Antibody mutations at a thymidylate synthase surface

A phenylalanine on a β-strand, with a loop to one side and a helical face nearby, marks this site on thymidylate synthase from Aurantiacibacter. The binder is an antibody Fv. Every structure and binding outcome here comes from computation, and none from measurement.

Target sequence: MQIDDDTRISKTENFVETVVDDEVVLLHIVNGQFYSLKDTGRAAWEMLEANPRFGDLVAAMREAYDVDEAVCRAELQTLMGELSERTLVEVG

Starting design: VH: QVQLQESGPGLVKPSETLSLTCSVSGGSIGSHHWTWIRQPPGKGLEWVGYIFGSEYRSYNPSLKSRITISVAPSKNHFSLELTSMTAADTAVYYCARIDFSYRAAKYYWGQGTLVTVSS VL: DIVMTQSPVSLPVTPGEPASISCNSSQSPGQFLRDGILDWYLQKPGQSPKLMIYLDSKRVFGVPDRFSGSGSGTDFTLKISRVEAEDVGVYYCMQRYRQIDTFGPGTRVDIK

The two are predicted to dock like this:
């Protein structure tokens, strides 16, 4: 999935979430499916509400992780695609 | 303490429909994974399907066209209908509540009921 | 189309010795978002299955700490550090992926 910097991403209302040990666990409230996120995937998820513009999310993640920009963009695009496919976010 | 108990016929004729009911006590029907699992004698466990809450159904793809799982909240039951029974459907049938809550897994299994398909 | 495999099929063990059971899932996990949650069940002779491990590695309350689960991606392991007579039975992995539950074929653990 290709996502431009001006694209906005928002969490849907299709889930409830909690932390179990070092993971965020998401329960999809329509179909009952379970998902989990840890490490940098969890960090991006937790930063998303404050950084709904994709370019801002990239910047926030690079401040936290000191990562190459191209790598950060590719990984965030992959994660947003995974979340969108499962209706956990909307990619505007 | 939640308890589950299967009920229904132990003997079904080929081509007929199996109807099983699971009675829930010590808790109420709600948004949980109300699940059916079966085990042919001497063989492994096979997931049949579940209903999540009252509307979301998920079924084993190999059986999907033959399965209906429903809840009856006023009676605190959930049920399985499996159509077009054959000898391959002879199994112990378990009802279960298999949830993964955000704080702990919760599960409850019935004792199982043997259903034999005989001509 | 999830295929679960387990090895070995049968595992005779000497009491007090360790045991290890492998489970492999054919589904490809997401790179970041994991949706192939794996559980381990024990079915003792004549009983209903009982959940032992959930979320890959977390022990159900009351399960002895000699049981441990590990793994990620497509490969998962249940270990018993010191097998006791009460551990006899068939161990099943089960994965919930895209609303489909799939049991592995089972590993029978016996005392030899």

HC and LC mark the binder's heavy and light chains, and residues with neither prefix belong to the target. Numbering runs sequentially along each chain and follows no antibody scheme.

1. LC Ile37, in CDR-L1, rests against Phe34. How does LC I37F alter predicted recognition of the target? Recognition improves, and this mutant becomes the best design so far. The new ring reaches Phe34, Tyr35 and Ser36, probably covering the strand more fully than isoleucine can. HC His33 also gains Phe34 and HC Phe52 gains Leu27, although HC Tyr50 loses its hydrogen bond to the Asn31 backbone.

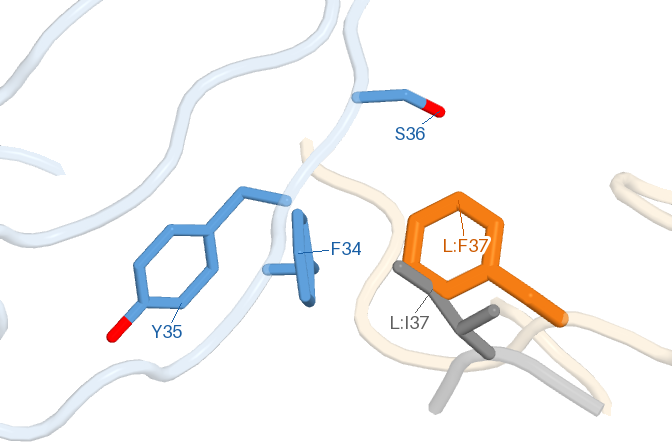
LC I37F beside Phe34, Tyr35 and Ser36, with the old side chain gray, the new one orange and target residues blue. In every panel, a dashed line is a polar contact in that particular model; the text counts only contacts that most of the models share.

2. In CDR-H2, HC Tyr50 grazes Asn31 and HC Tyr56 leans on it, while LC Phe37 covers the strand. Does HC Y50M + HC Y56F + LC F37N make a better binder in the prediction? No, a worse one, and it is dropped. The HC replacements keep similar contacts, but LC Asn37 only brushes Phe34. Losing the aromatic cover is the likeliest cause, though it is not isolated.

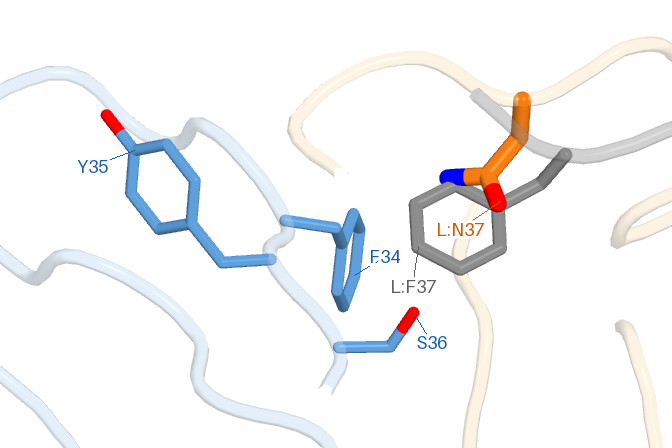
LC F37N with Phe34, Tyr35 and Ser36.

3. HC Arg103 has no lasting target contact. LC Leu33 nestles between the strand (Tyr35, Leu37) and the helix (Glu82, Leu83, Arg86), and LC Lys58 lies on Val20 and pairs with Asp21. Does HC R103L + LC L33D + LC K58Y make the modelled association less stable? Yes, far less, so it is discarded. No reliable pose emerges. Putting a carboxylate in a greasy pocket beside Glu82 and removing a salt bridge could both contribute.

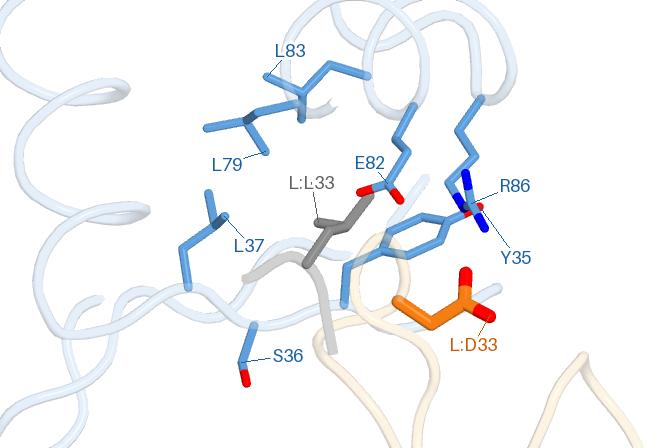
LC L33D, overlaid on the earlier design's pose, with Tyr35, Leu37, Glu82 and Leu83.

4. HC Phe52 spreads over Leu27 and the loop from Ile29 to Gly32, while HC Phe100 and LC Arg96 both touch Phe34. Is HC F52S + HC F100Y + LC R96W expected to bind less effectively? Yes, much less, and it is set aside. Both new aromatics still meet Phe34, but HC Ser52 loses steady contact with the target. Two new hydrogen bonds from CDR-H2 to the loop backbone apparently cannot make up for the missing ring, though the other mutations may share the blame.

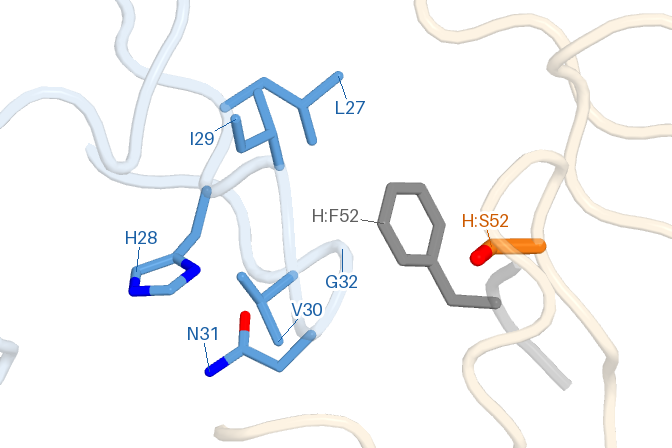
HC F52S with Leu27 and the loop through Gly32.

5. HC Phe100 touches Phe34 and HC Tyr102 touches Thr18. LC Arg34 forms a salt bridge with Glu23 and a backbone-to-backbone hydrogen bond with Ser36. Does HC F100A + HC Y102P + LC R34F gain or lose predicted affinity? Neither; affinity is roughly conserved, and the best design so far stays. HC Ala100 still touches Phe34, HC Pro102 adds Val25, and LC Phe34 keeps the backbone bond without the salt bridge. The original side chains seem dispensable, unless gains and losses cancel.

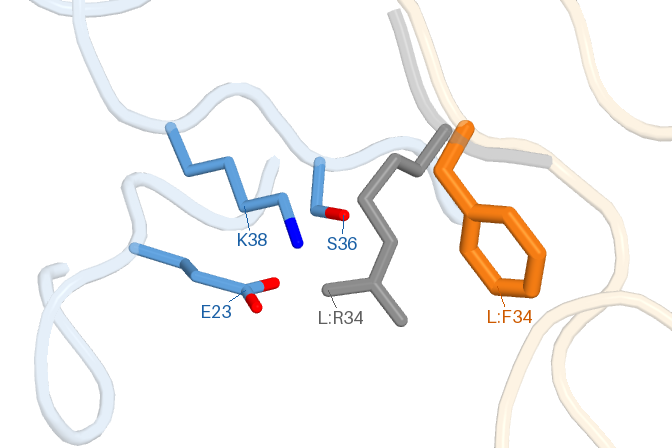
LC R34F with Glu23, Ser36 and Lys38.

6. HC Tyr56 leans on Asn31, LC Leu33 fills the strand–helix pocket, and LC Arg96 touches Phe34. Would HC Y56E + LC L33Q + LC R96L be expected to outcompete the best design so far? No, it would plausibly lose by a wide margin, and it is not kept. HC Glu56 and LC Leu96 retain their partners. LC Gln33 touches Tyr35 and Leu79 and hydrogen-bonds to Glu82, but lets go of Leu37, Leu83 and Arg86. A polar amide probably fills this pocket poorly.

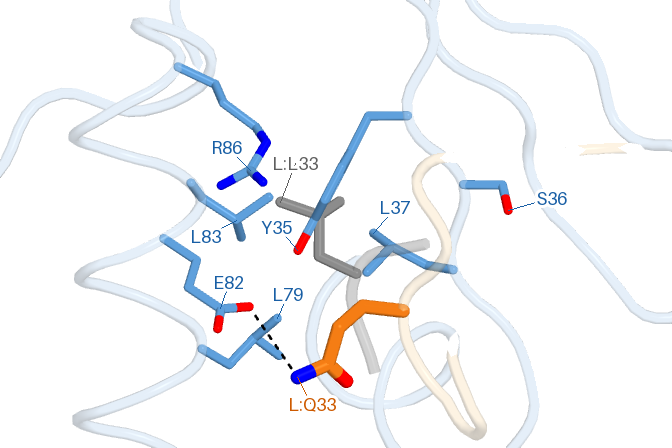
LC L33Q with Tyr35, Leu37, Leu79, Glu82 and Leu83.

7. LC Leu33 sits against Tyr35, Leu37 and Leu83, with acidic Glu82 alongside. How does LC L33R alone alter modelled recognition? Recognition worsens sharply, and the leucine stays. The mutant has no dependable pose, and this time one position is responsible. The nearby glutamate apparently cannot offset the cost of putting a long, charged side chain among hydrophobic ones.

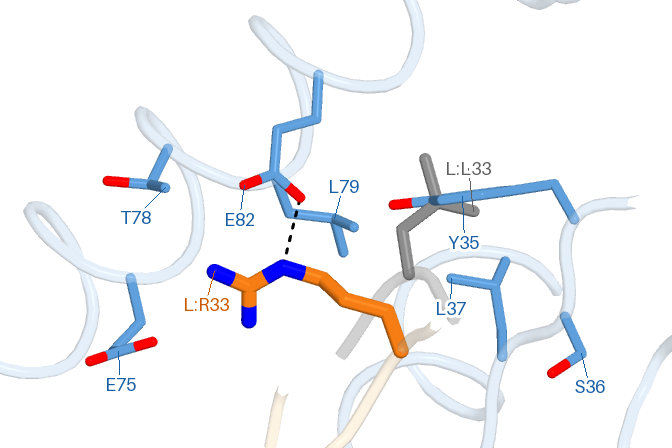
LC L33R with Tyr35, Leu37, Leu79 and Glu82.

8. HC Arg57 makes no steady contact, LC Lys58 pairs with Asp21, and LC Arg96 touches Phe34. Does HC R57T + LC K58R + LC R96S make a better predicted binder? No, a far worse one, which is rejected. Without a trustworthy pose, contacts cannot explain the loss. Arginine preserves the charge at LC 58, so its different shape or the shortening of LC 96 may matter.

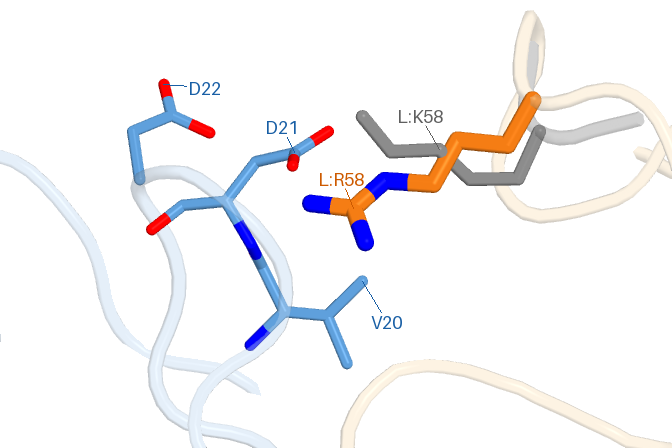
LC K58R, overlaid on the earlier design's pose, with Val20, Asp21 and Asp22.

9. HC Phe52 covers the loop, LC Phe32 lies on the helix at Glu75 and Leu79, and LC Leu33 occupies the pocket. Does HC F52G + LC F32Y + LC L33Q make the computed association less stable? Yes, much less, and nothing carries forward. The model finds no convincing pose. Two broad hydrophobic contacts are given up at once, which could hide any effect of the tyrosine's hydroxyl.

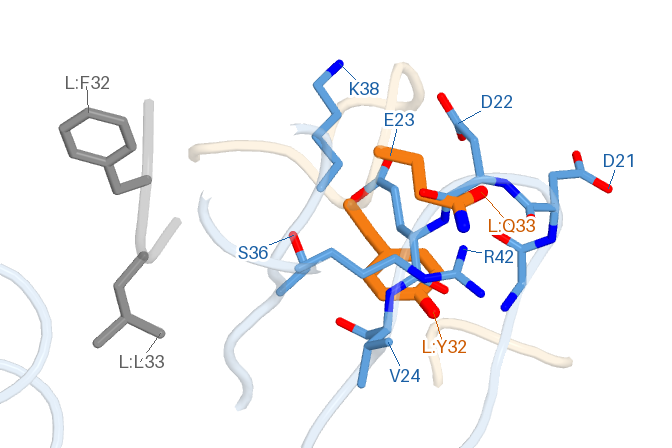
LC F32Y + LC L33Q, overlaid on the earlier design's pose, with Val20 through Val24, Ser36, Lys38 and Arg42.

10. LC Leu55, in CDR-L2, touches Val20. Is LC L55F predicted to bind less effectively? No, about equally well, so the leucine remains. The ring meets Val25 and Phe34 instead of Val20, seemingly trading one hydrophobic contact for another of similar worth.

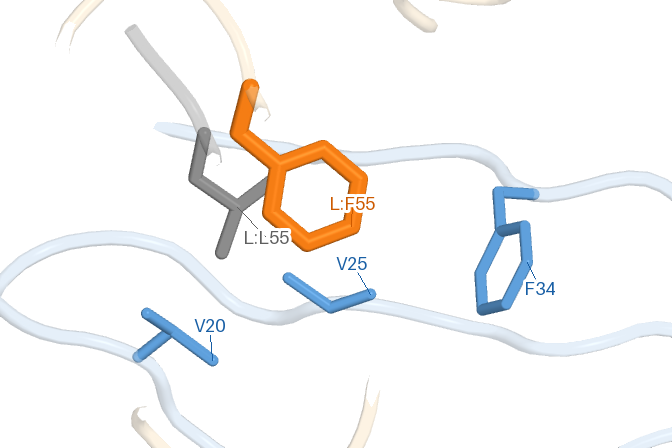
LC L55F with Val20, Val25 and Phe34.

11. HC Tyr56 leans on Asn31, while HC Arg57 and HC Arg103 have no steady target partners. Does HC Y56F + HC R57T + HC R103G gain or lose predicted affinity? It gains affinity and becomes the best design so far. HC Phe56 keeps Asn31, HC Thr57 stays clear of the target, and HC Gly103 just skims Thr18 and Val20. These contacts hardly explain the gain; shedding two arginines or loosening CDR-H3 might help.

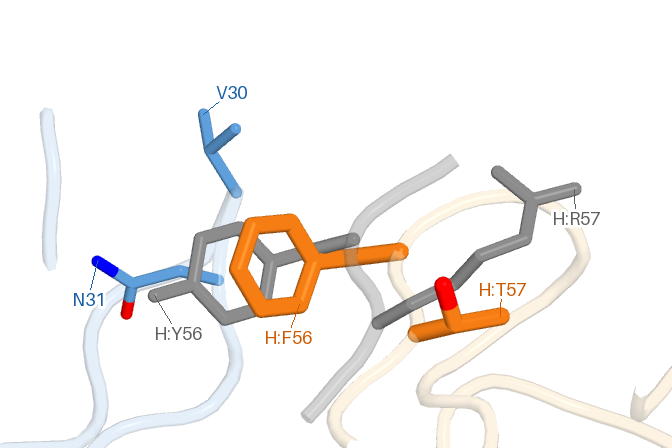
HC Y56F + HC R57T with Val30 and Asn31.

12. HC Phe52 covers the loop, and LC Leu33 fills the pocket while its backbone bonds to Glu82. LC Arg98 touches Gln33 and sits near like-charged Arg86. Would HC F52T + LC L33Y + LC R98Q be expected to outcompete the best design so far? No, it would plausibly lose badly, and it is dropped. No credible pose is found. Threonine may be too small for the loop and tyrosine too large for the pocket, masking any relief of charge repulsion.

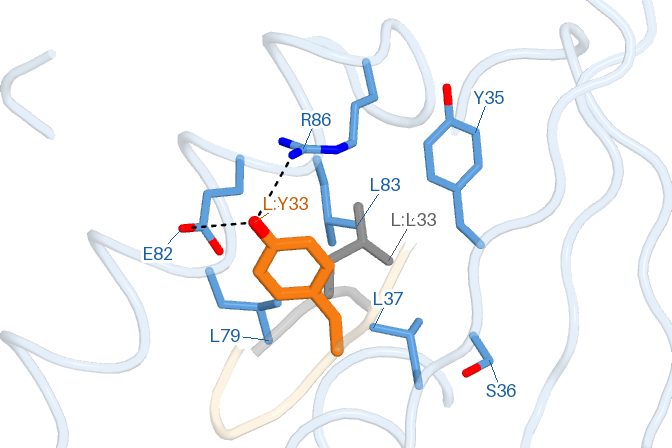
LC L33Y with Tyr35, Leu37, Glu82 and Leu83.

13. HC Ala104 has no regular contact, and the LC Gln31 backbone hydrogen-bonds to Glu82. LC Arg34 pairs with Glu23 and bonds to Ser36 through both backbone and side chain. How does HC A104N + LC Q31P + LC R34K alter predicted recognition? Recognition improves, and all three mutations carry forward. HC Asn104 makes no steady contact, LC Pro31 only grazes Glu82, and LC Lys34 retains just the backbone bond to Ser36. Lost contacts do not explain a gain, but proline may stiffen CDR-L1 in a useful shape.

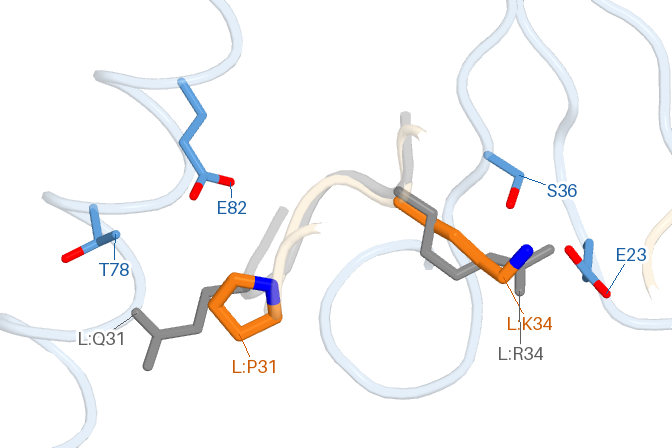
LC R34K + LC Q31P with Glu23, Ser36, Thr78 and Glu82.

14. HC Phe52 and LC Leu33 hold the loop and the pocket, while LC Asp35 touches Tyr35 and forms a salt bridge with Arg86. Does HC F52G + LC L33V + LC D35G make a better binder in the model? No, a far worse one, so it is discarded. Its pose is too uncertain to read. All three side chains shrink, probably stripping away packing and a charge pair together.

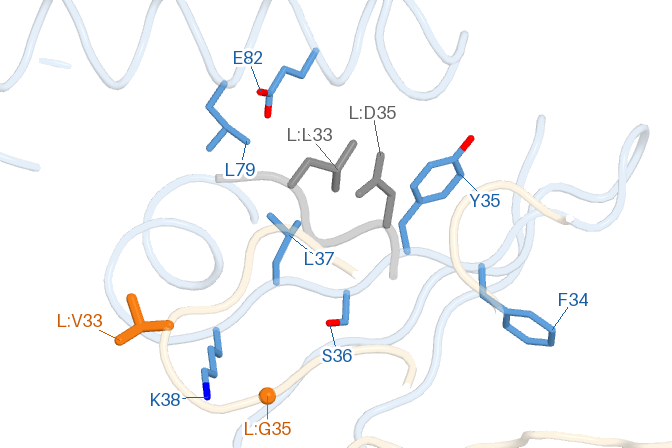
LC L33V + LC D35G, overlaid on the earlier design's pose, with Phe34 through Lys38, Leu79 and Glu82.

15. LC Leu33 contacts Tyr35, Leu37, Glu82 and Leu83, and its backbone bonds to Glu82. Does LC L33I make the predicted association less stable? Yes, and leucine is retained. Isoleucine reaches the same residues plus Leu79 and Arg86, but the backbone bond disappears. HC His33 also loses Phe34, and HC Phe52 loses Leu27. Branching nearer the backbone may shift how the whole antibody sits.

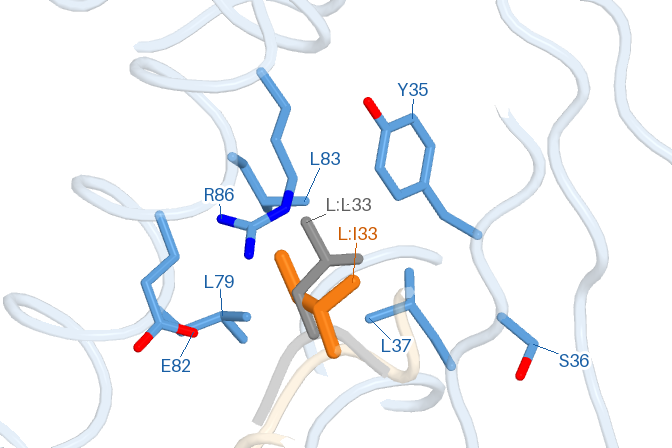
LC L33I with Tyr35, Leu37, Leu79, Glu82, Leu83 and Arg86.

16. HC Ala105, in CDR-H3, has no steady target contact. Is HC A105G expected to bind less effectively? No, it is about as effective, and the alanine stays. Glycine makes no contact either, so the missing methyl probably matters little.

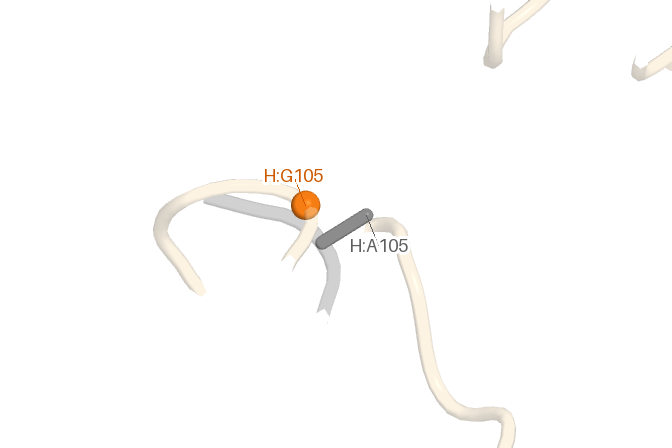
HC A105G, with no target residue near enough to draw.

17. HC Phe100 touches Phe34, the LC Lys34 backbone bonds to Ser36, and LC Gln99 brushes Gln33. Does HC F100Y + LC K34Q + LC Q99Y gain or lose predicted affinity? It loses a great deal and is not kept. Yet HC Tyr100 still touches Phe34, LC Gln34 keeps the backbone bond, and LC Tyr99 adds hydrogen bonds to Asn31 and Gln33. The contacts leave the loss unexplained. HC F100Y also appears in mutant 4, making its hydroxyl an unproven suspect.

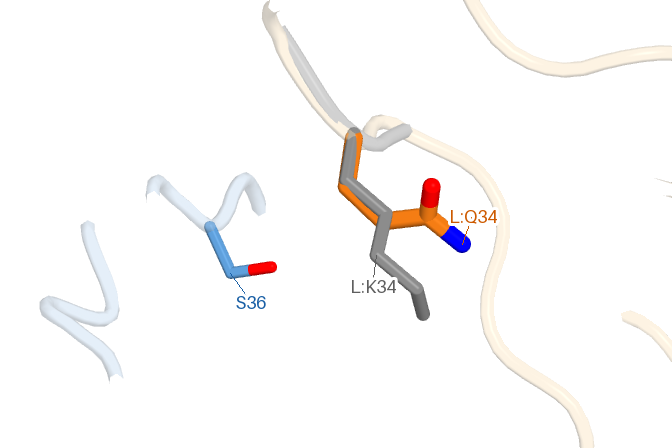
LC K34Q with Ser36.

The best design overall is mutant 13, which carries HC Y56F + HC R57T + HC R103G + HC A104N + LC Q31P + LC R34K + LC I37F. It is predicted to bind far better than the start, with a confidently modelled interface.

Final design: VH: QVQLQESGPGLVKPSETLSLTCSVSGGSIGSHHWTWIRQPPGKGLEWVGYIFGSEFTSYNPSLKSRITISVAPSKNHFSLELTSMTAADTAVYYCARIDFSYGNAKYYWGQGTLVTVSS VL: DIVMTQSPVSLPVTPGEPASISCNSSQSPGPFLKDGFLDWYLQKPGQSPKLMIYLDSKRVFGVPDRFSGSGSGTDFTLKISRVEAEDVGVYYCMQRYRQIDTFGPGTRVDIK

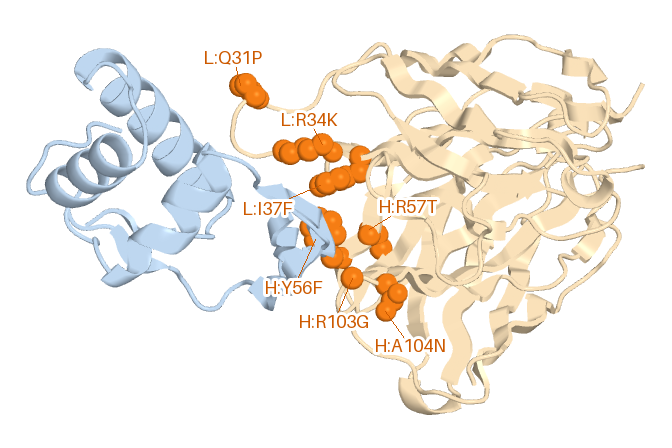
The final complex, with the target pale blue, the binder pale orange and side chains that differ from the start as orange spheres.

For this target, the predictions favor leucine at LC 33, between Tyr35, Leu37 and Leu83, and phenylalanine at LC 37, over Phe34 to Ser36. Single mutations support both choices. They also favor phenylalanine at HC 52, across Leu27 and the loop, although it is only ever replaced alongside other mutations.

Around this core, the favored design keeps HC His33 bonded to the Gly32 backbone, LC Phe32 on the helix, LC Asp35 paired with Arg86, and LC Lys58 paired with Asp21 and Glu23. At LC 34, the backbone bond to Ser36 seems more important than a salt bridge.

The predictions argue against charged, polar or differently shaped side chains at LC 33 and small ones at HC 52 or LC 37. Less firmly, they discourage tyrosine at HC 100 and replacing LC Lys58 or LC Arg96. Extra contacts alone are no sign of better predicted binding.